# Tuning a minibinder against dTTP/UTP pyrophosphatase

The target was dTTP/UTP pyrophosphatase: MIEQFLNNLILASSSERRIALLKQINIEPGLILPADIDEIPLRKELPKDYSIRMAKSKAEKIQSSNPDYFVLGIDTVVACGRRILLKAKNIEQAEKYIRLLSGRRHRVYTSVCLLTPDRSKQHIRTVVTIVKFKRLSEREIKYYLASEEWKNRAGGCNMQGLAGMFVLFLRGSYSSIIGLPLHETYCLLSNYFNLNLY

The starting binder was: MSEKVKKVVEMYEKGADPNDVLDELVMLSEDELKELMNYDDPLLRKLGAFFFSPGDGDDDGDSGYIIYNELTDALEENKERKKQ

Modelled complex:
């Protein structure tokens, strides 16, 4: 097993989950530089469009200071209808989120943007995954909220944690829900890097 | 009508922000949802029924996606009508 160190690739994210997902397919970015951008949704902005704009903005922010690098920007959005469910600010908002998701389908959008050096090309992929939660009891809601796993997660959901026991099914990409669509990312990178995975 | 149901009805009629209306709806009790199910407005009755008996299993389709968008559209219409 040989990890591929992509010396001229920047991952524009400090997410440990995204780093681990790249490592799962034996890819290590040359640099990890988180982007600090305005993440406020625009008025009436649709969840898919928001995820695309965030992935692009993160990649562009980092490449503006690193023009000779490939930059990979990523954003993951939880949506209920046209509503974007950002990170819950407090337990009260986390409760409202989980009650909204209870017994329902919701969508998770992950957009990936690869910028090539010198701003010559921009490549975007968006993966949509449908997730259905069981109807939660009051006891299950209290248990999940007390766990504090809702912190720092879009929609208050940690799918690798306790919220995984609420999932009746998903349709799409599990890795996309976690934070990085492995298939689409591999395809984007393989257009520009000689990935010796076999 | 209970105070929470009165609040939801007022927000709906004034065309309040859809997220604020949904936040109030998800906190209604079963008795409060029953009040909404008997209110003289077809969409509010549908929302009351929707939250009273959330779907289990695969047969609910995209009903949540549809009804949340219907609510958003109705709130926009109500907001525009109030400006007149």
């Amino acid at each position: 097993m040989i990890e591929q160190f992509l010396n001229n690739l920047i991952l524009a994210s400090s997410s440990e989950r995204r780093i681990a997902l790249l490592k799962q397919i034996n890819i290590e970015p040359g640099l990890i530089l988180p982007a600090d951008i305005d993440e406020i949704p625009l008025r009436k902005e649709l969840p898919k469009d928001y995820s695309i704009r965030m992935a692009k903005s993160k990649a562009e922010k980092i490449q503006s200071s690193n023009p000779d690098y490939f930059v990979l920007g990523i954003d993951t959005v939880v949506a209920c209808g046209r509503r974007i469910l950002l990170k819950a600010k407090n337990i009260e908002q986390a409760e409202k989120y989980i009650r909204l998701l209870s017994g329902r389908r919701h969508r998770v959008y992950t957009s990936v943007c690869l910028l090539t050096p010198d701003r010559s090309k921009q490549h975007i992929r968006t993966v949509v995954t449908i997730v259905k939660f069981k109807r939660l009891s009051e006891r299950e809601i209290k248990y999940y909220l007390a766990s504090e796993e809702w912190k720092n997660r879009a929609g208050g959901c940690n799918m690798q944690g306790l919220a995984g026991m609420f999932v009746l099914f998903l349709r799409g990409s599990y890795s996309s829900i976690i934070g990085l669509p492995l298939h689409e990312t591999y395809c984007l990178l393989s257009n520009y890097f000689n990935l010796n995975l076999y | 009508m209970s105070e929470k149901v009165k609040k939801v009805v007022e927000m709906y009629e004034k065309g309040a922000d859809p997220n604020d209306v949904l936040d109030e709806l998800v906190m209604l009790s079963e008795d409060e949802l029953k009040e909404l199910m008997n209110y003289d407005d077809p969409l509010l009755r549908k929302l009351g029924a929707f939250f009273f008996s959330p779907g289990d299993g695969d047969d609910d389709g995209d009903s949540g996606y549809i009804i949340y968008n219907e609510l958003t559209d109705a709130l926009e219409e109500n907001k525009e009508r109030k400006k007149q």

All structures and effects described here were predicted by a structural model and remain unverified by experiment.

## Helices 2 and 5 and the loop

The first variant, containing binder mutations asparagine 19 to glutamate and lysine 79 to glutamate, was predicted to bind more loosely than the start. In helix 2, Glu19 still lay against target Arg83 but lost Asn19's hydrogen bond to it. In helix 5, Glu79 removed a positive charge near target Arg43 without gaining a lasting contact. Neither mutation could be blamed alone.

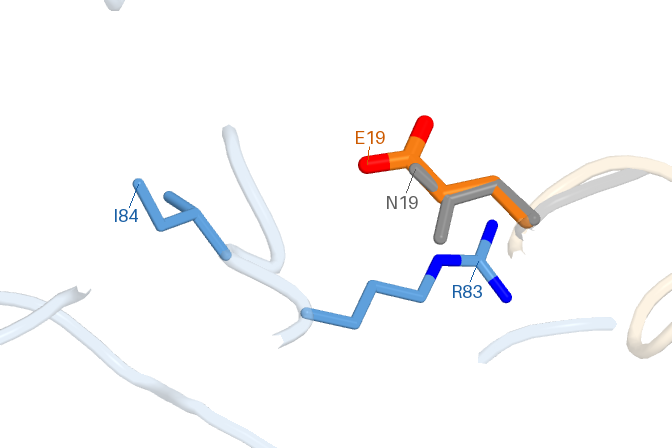
Asparagine 19 to glutamate, with the old side chain gray, the new one orange, and target Arg83 and Ile84 blue. Dashes in these pictures mark polar contacts in a single prediction; the text goes by what most predictions agree on, which may be fewer bonds.

Upon mutating asparagine 19 to histidine, the modelled complex formed less readily. His19 also touched target Arg83 without hydrogen bonding, and binder Tyr68 traded target Cys80 and Leu100 for Arg82 and Arg83. The smaller amide may simply have fitted better.

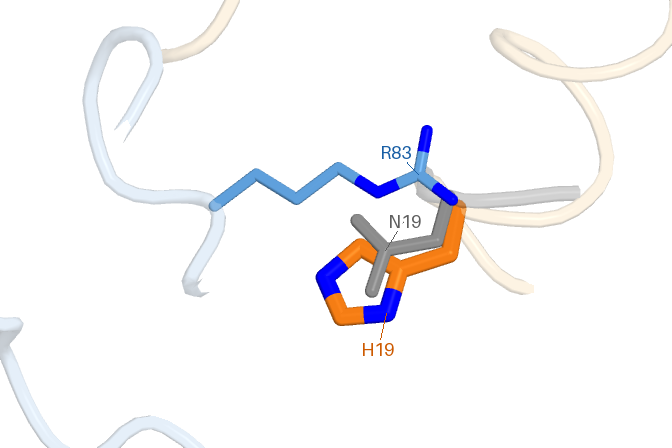
Asparagine 19 to histidine, beside target Arg83.

With methionine 27 to glutamate, predicted binding diminished sharply. Met27, in helix 2, had rested against target Glu95 and Lys96, whereas the mutant could not be placed reliably. Repulsion from Glu95 was plausible, but no contacts could confirm it.

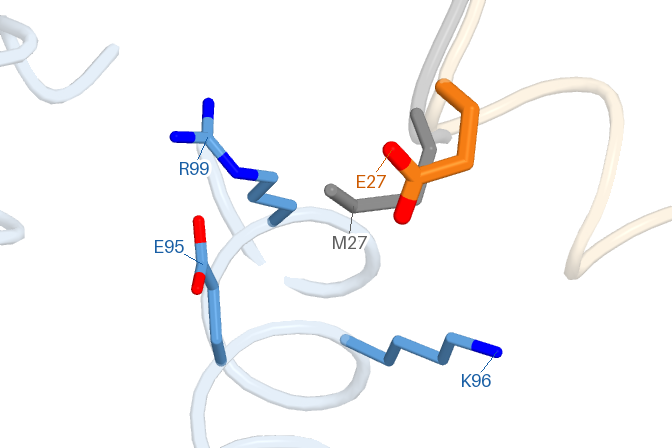
Methionine 27 to glutamate, with target Glu95, Lys96 and Arg99.

Asparagine 69 to glutamine, in helix 5, was expected to weaken binding. Gln69 kept a hydrogen bond to target Arg82 but lost Asn69's packing there and its bond to the Arg82 backbone. The extra methylene probably pushed the amide out of position.

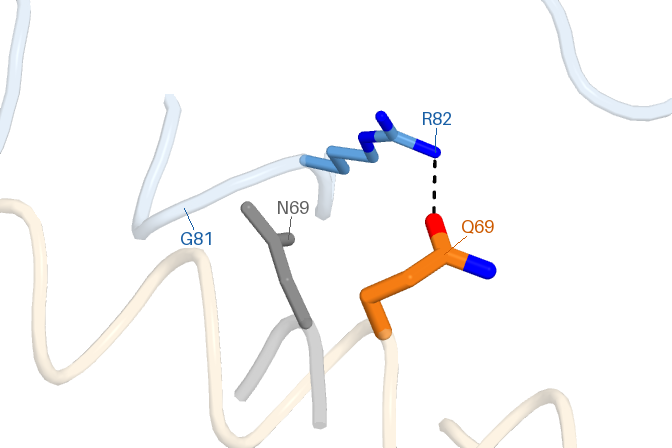
Asparagine 69 to glutamine, near target Gly81 and Arg82.

The sequence containing serine 53 to histidine bound about as tightly in the model. Ser53, in the loop after helix 4, had no lasting partner, and His53 only grazed target Arg104, apparently adding little.

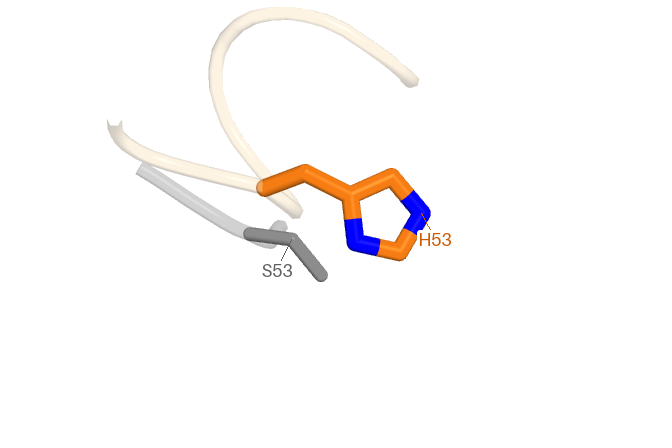
Serine 53 to histidine, with no target residue near enough to show.

Upon mutating methionine 27 to tyrosine, the complex was predicted to form less readily. Tyr27 kept target Glu95 and Lys96 and added Arg99, but binder Val26 lost Lys96. A rigid ring may have suited this surface less than flexible methionine. The start remained the best design so far.

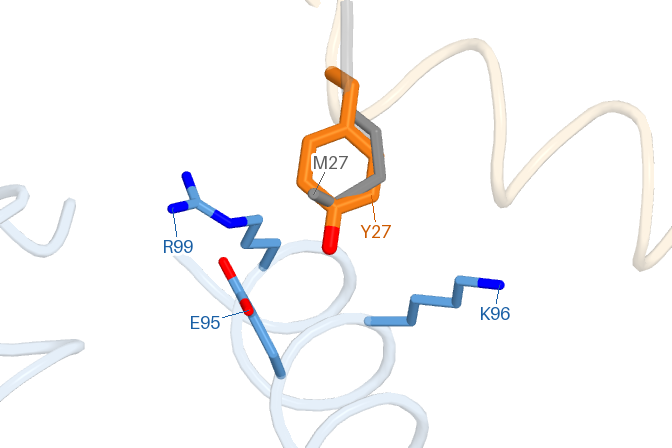
Methionine 27 to tyrosine, with target Glu95, Lys96 and Arg99.

With lysine 79 to tyrosine, predicted binding was enhanced, and this variant became the best design so far. Lys79 had held a positive charge near target Arg43, whereas Tyr79 lay against that arginine, probably replacing repulsion with favorable aromatic packing. Binder Glu76 and Glu24 gained salt bridges to target Arg43 and Lys96, respectively, although binder Asn19 and Phe50 lost hydrogen bonds.

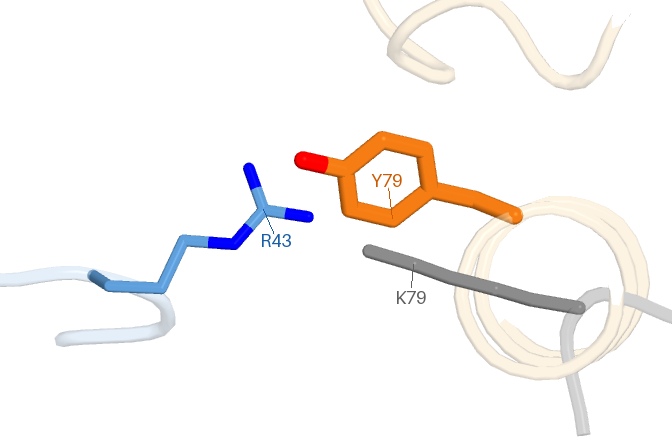
Lysine 79 to tyrosine, beside target Arg43.

## Acidic residues of helix 3 and the loop

Glutamate 30 to glutamine with aspartate 59 to glycine was expected to leave binding about unchanged. In helix 3, Glu30's salt bridge to target Arg135 dwindled to a faint touch. In the loop, Asp59 had brushed target Arg105 and Arg171, and Gly59 brushed only Arg105. Neither charge seemed essential.

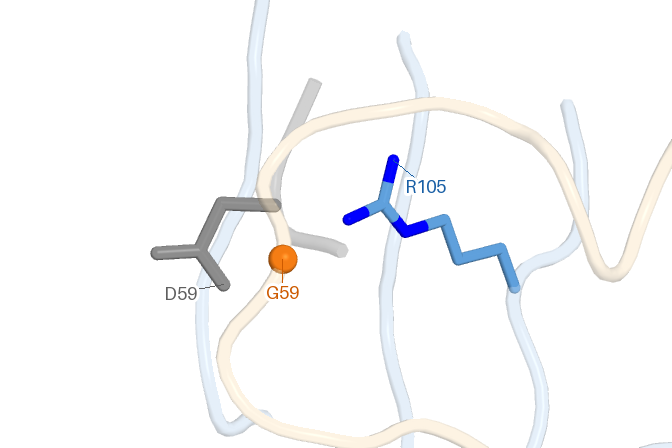
Aspartate 59 to glycine, near target Arg105.

The sequence containing aspartate 59 to threonine also bound with similar predicted tightness. Like glycine, Thr59 merely skimmed target Arg105, suggesting a tolerant position. Neither variant was kept.

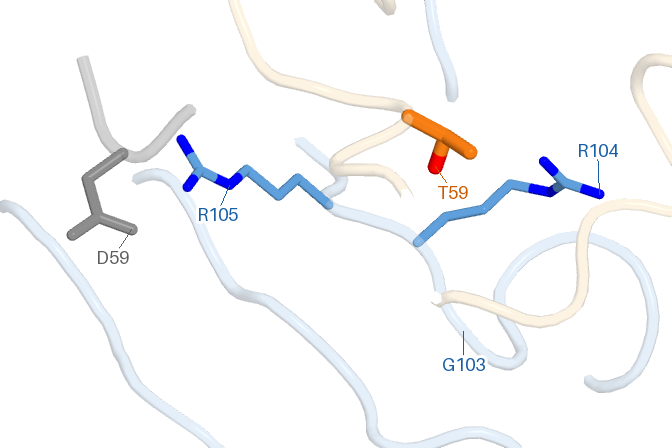
Aspartate 59 to threonine, with the old binder overlaid on the new pose near target Gly103, Arg104 and Arg105.

## Around target Arg82 and Leu100

Upon mutating aspartate 17 to glutamine and tyrosine 68 to methionine, the modelled complex formed more readily, and both joined Tyr79 in the best design so far. Loop residue 17 lost its salt bridge to target Arg43. In helix 5, Met68 leaned on target Arg104, whereas Tyr68 had covered Cys80, Gly81 and Leu100, and binder Asn69 gained packing against target Gly81. These contacts did not clearly explain the gain, and neither mutation could be credited alone.

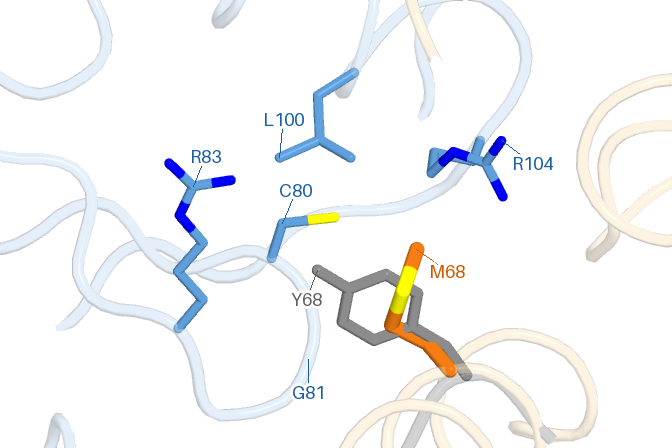
Tyrosine 68 to methionine, among target Cys80, Gly81, Leu100 and Arg104.

With aspartate 23 to glutamate and asparagine 69 to methionine, predicted binding fell steeply. In helix 2, Glu23 kept Asp23's salt bridge to target Arg83 and added another to Lys96. Met69 still touched target Gly81 and Arg82 but lost the hydrogen bond to the Arg82 backbone. That loss may have mattered, although the two effects were not separated.

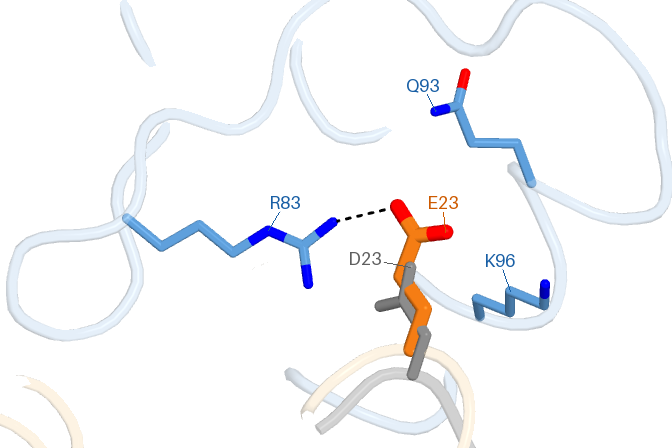
Aspartate 23 to glutamate, with target Arg83, Gln93 and Lys96.

Methionine 68 to phenylalanine was expected to leave binding much the same, so Met68 stayed. Phe68 left target Arg104 for Cys80, Gly81 and Leu100, the patch tyrosine had occupied. Either nonpolar side chain apparently served, despite their different partners.

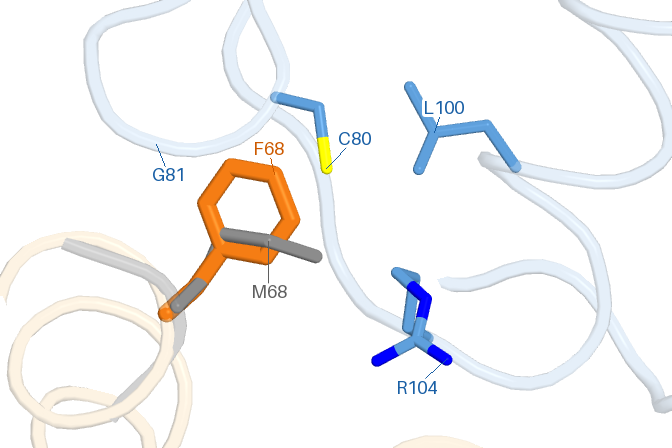
Methionine 68 to phenylalanine, among target Cys80, Gly81, Leu100 and Arg104.

The sequence containing asparagine 69 to tyrosine was predicted to bind far more loosely. Tyr69 kept target Gly81 and Arg82 and reached Leu46, but gave up the hydrogen bond to the Arg82 backbone. Extra packing seemed a poor substitute for a short, well-placed amide.

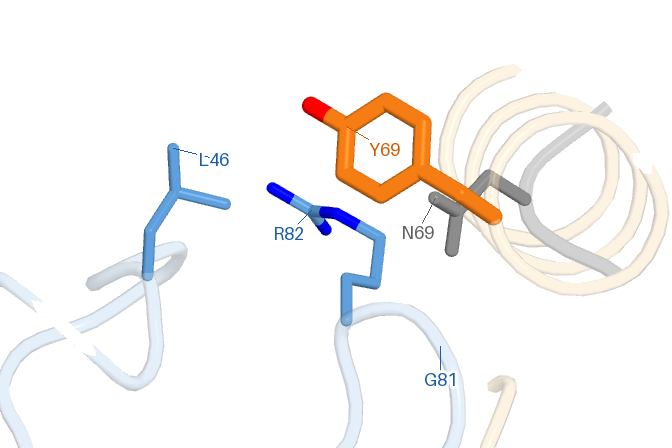
Asparagine 69 to tyrosine, with target Leu46, Gly81 and Arg82.

Upon mutating valine 26 to tyrosine, the modelled complex formed far less readily. Val26, in helix 2, had nestled among target Lys96, Arg99 and Leu100, and no trustworthy arrangement emerged for the mutant. The ring was probably too large for that space.

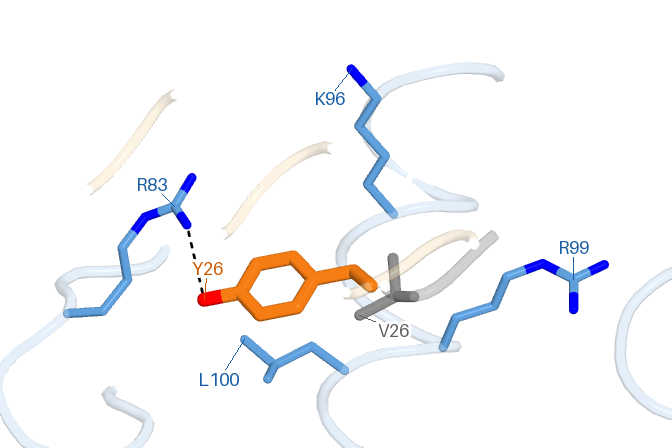
Valine 26 to tyrosine, with target Arg83, Lys96, Arg99 and Leu100.

With alanine 49 to glutamine and asparagine 69 to aspartate, predicted binding diminished. Position 49, in helix 4, had no lasting target contact before or after. Asp69 kept asparagine's contacts, including the bond to the backbone of target Arg82, and even added a salt bridge to that residue. The contacts did not explain the decline, which could have come from either mutation.

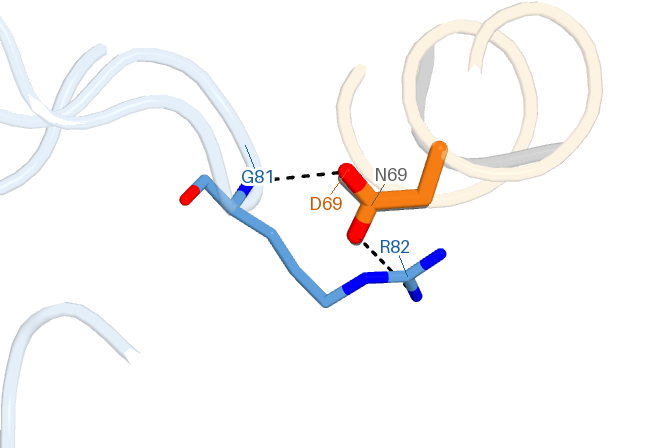
Asparagine 69 to aspartate, near target Gly81 and Arg82.

## Aspartates of the loop and helix 5

Aspartate 56 to glutamate was expected to leave binding about unchanged and was not kept. This loop position lost its backbone hydrogen bond to target Lys132 and found no new partner, so that bond probably contributed little.

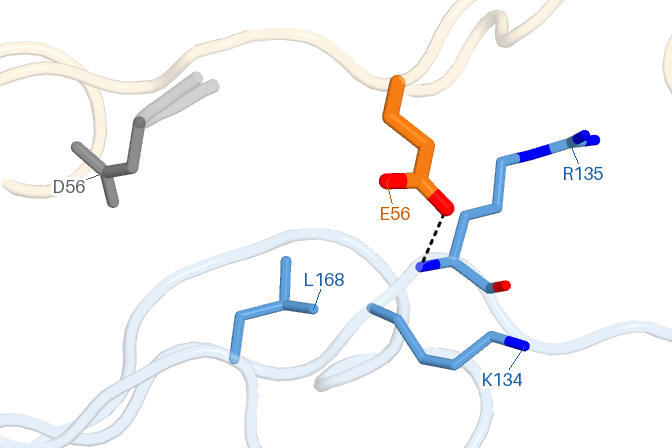
Aspartate 56 to glutamate, with the old binder overlaid on the new pose near target Lys134, Arg135 and Leu168.

The sequence containing aspartate 73 to tryptophan bound far more loosely in the model. Asp73, in helix 5, had formed a salt bridge with target Arg82, which Trp73 hardly reached. Losing the charge pair, perhaps together with the added bulk, was the likely cause.

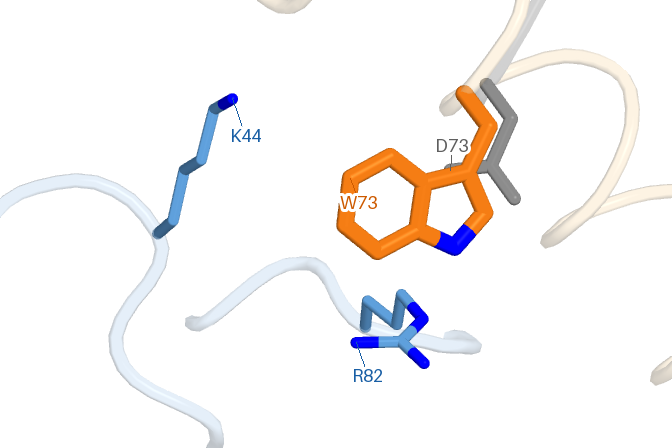
Aspartate 73 to tryptophan, with target Lys44 and Arg82.

## The whole interface

The best design overall carried aspartate 17 to glutamine, tyrosine 68 to methionine and lysine 79 to tyrosine. It had a confidently modelled interface and was predicted to bind better than the start.

Its sequence was: MSEKVKKVVEMYEKGAQPNDVLDELVMLSEDELKELMNYDDPLLRKLGAFFFSPGDGDDDGDSGYIIMNELTDALEENYERKKQ

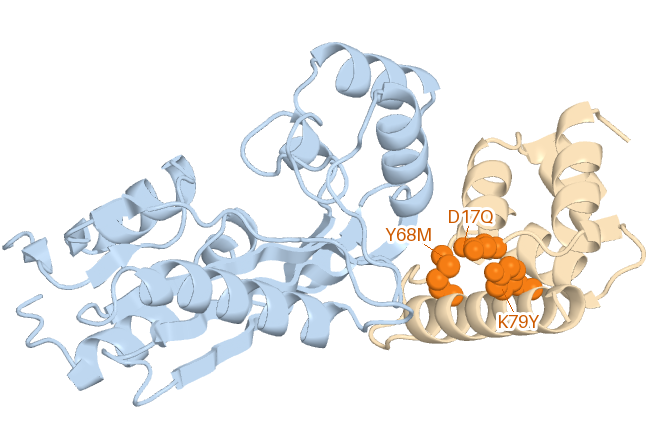
The final complex, with the target pale blue, the binder pale orange, and side chains that differ from the start as orange spheres.

On this arginine- and lysine-rich surface, the predictions favored a binder anchored by helices 2 and 5. In helix 2, they preferred small, nonpolar Val26 against target Lys96, Arg99 and Leu100, flexible Met27 beside target Glu95, and compact Asn19 at target Arg83. In helix 5, they favored meeting target Arg82 with the short neutral amide of Asn69 and the negative charge of Asp73. Binder position 68 accepted methionine or phenylalanine. Position 79 did better with tyrosine than lysine, although its contact with target Arg43 was not evident in the final model.

Binder positions 30, 53, 56 and 59 tolerated the mutations tried, without predicted gain. The predictions argued most strongly against bulky rings at 26, 69 and 73 and an acid at 27, and extra contacts alone were no guarantee of a better design.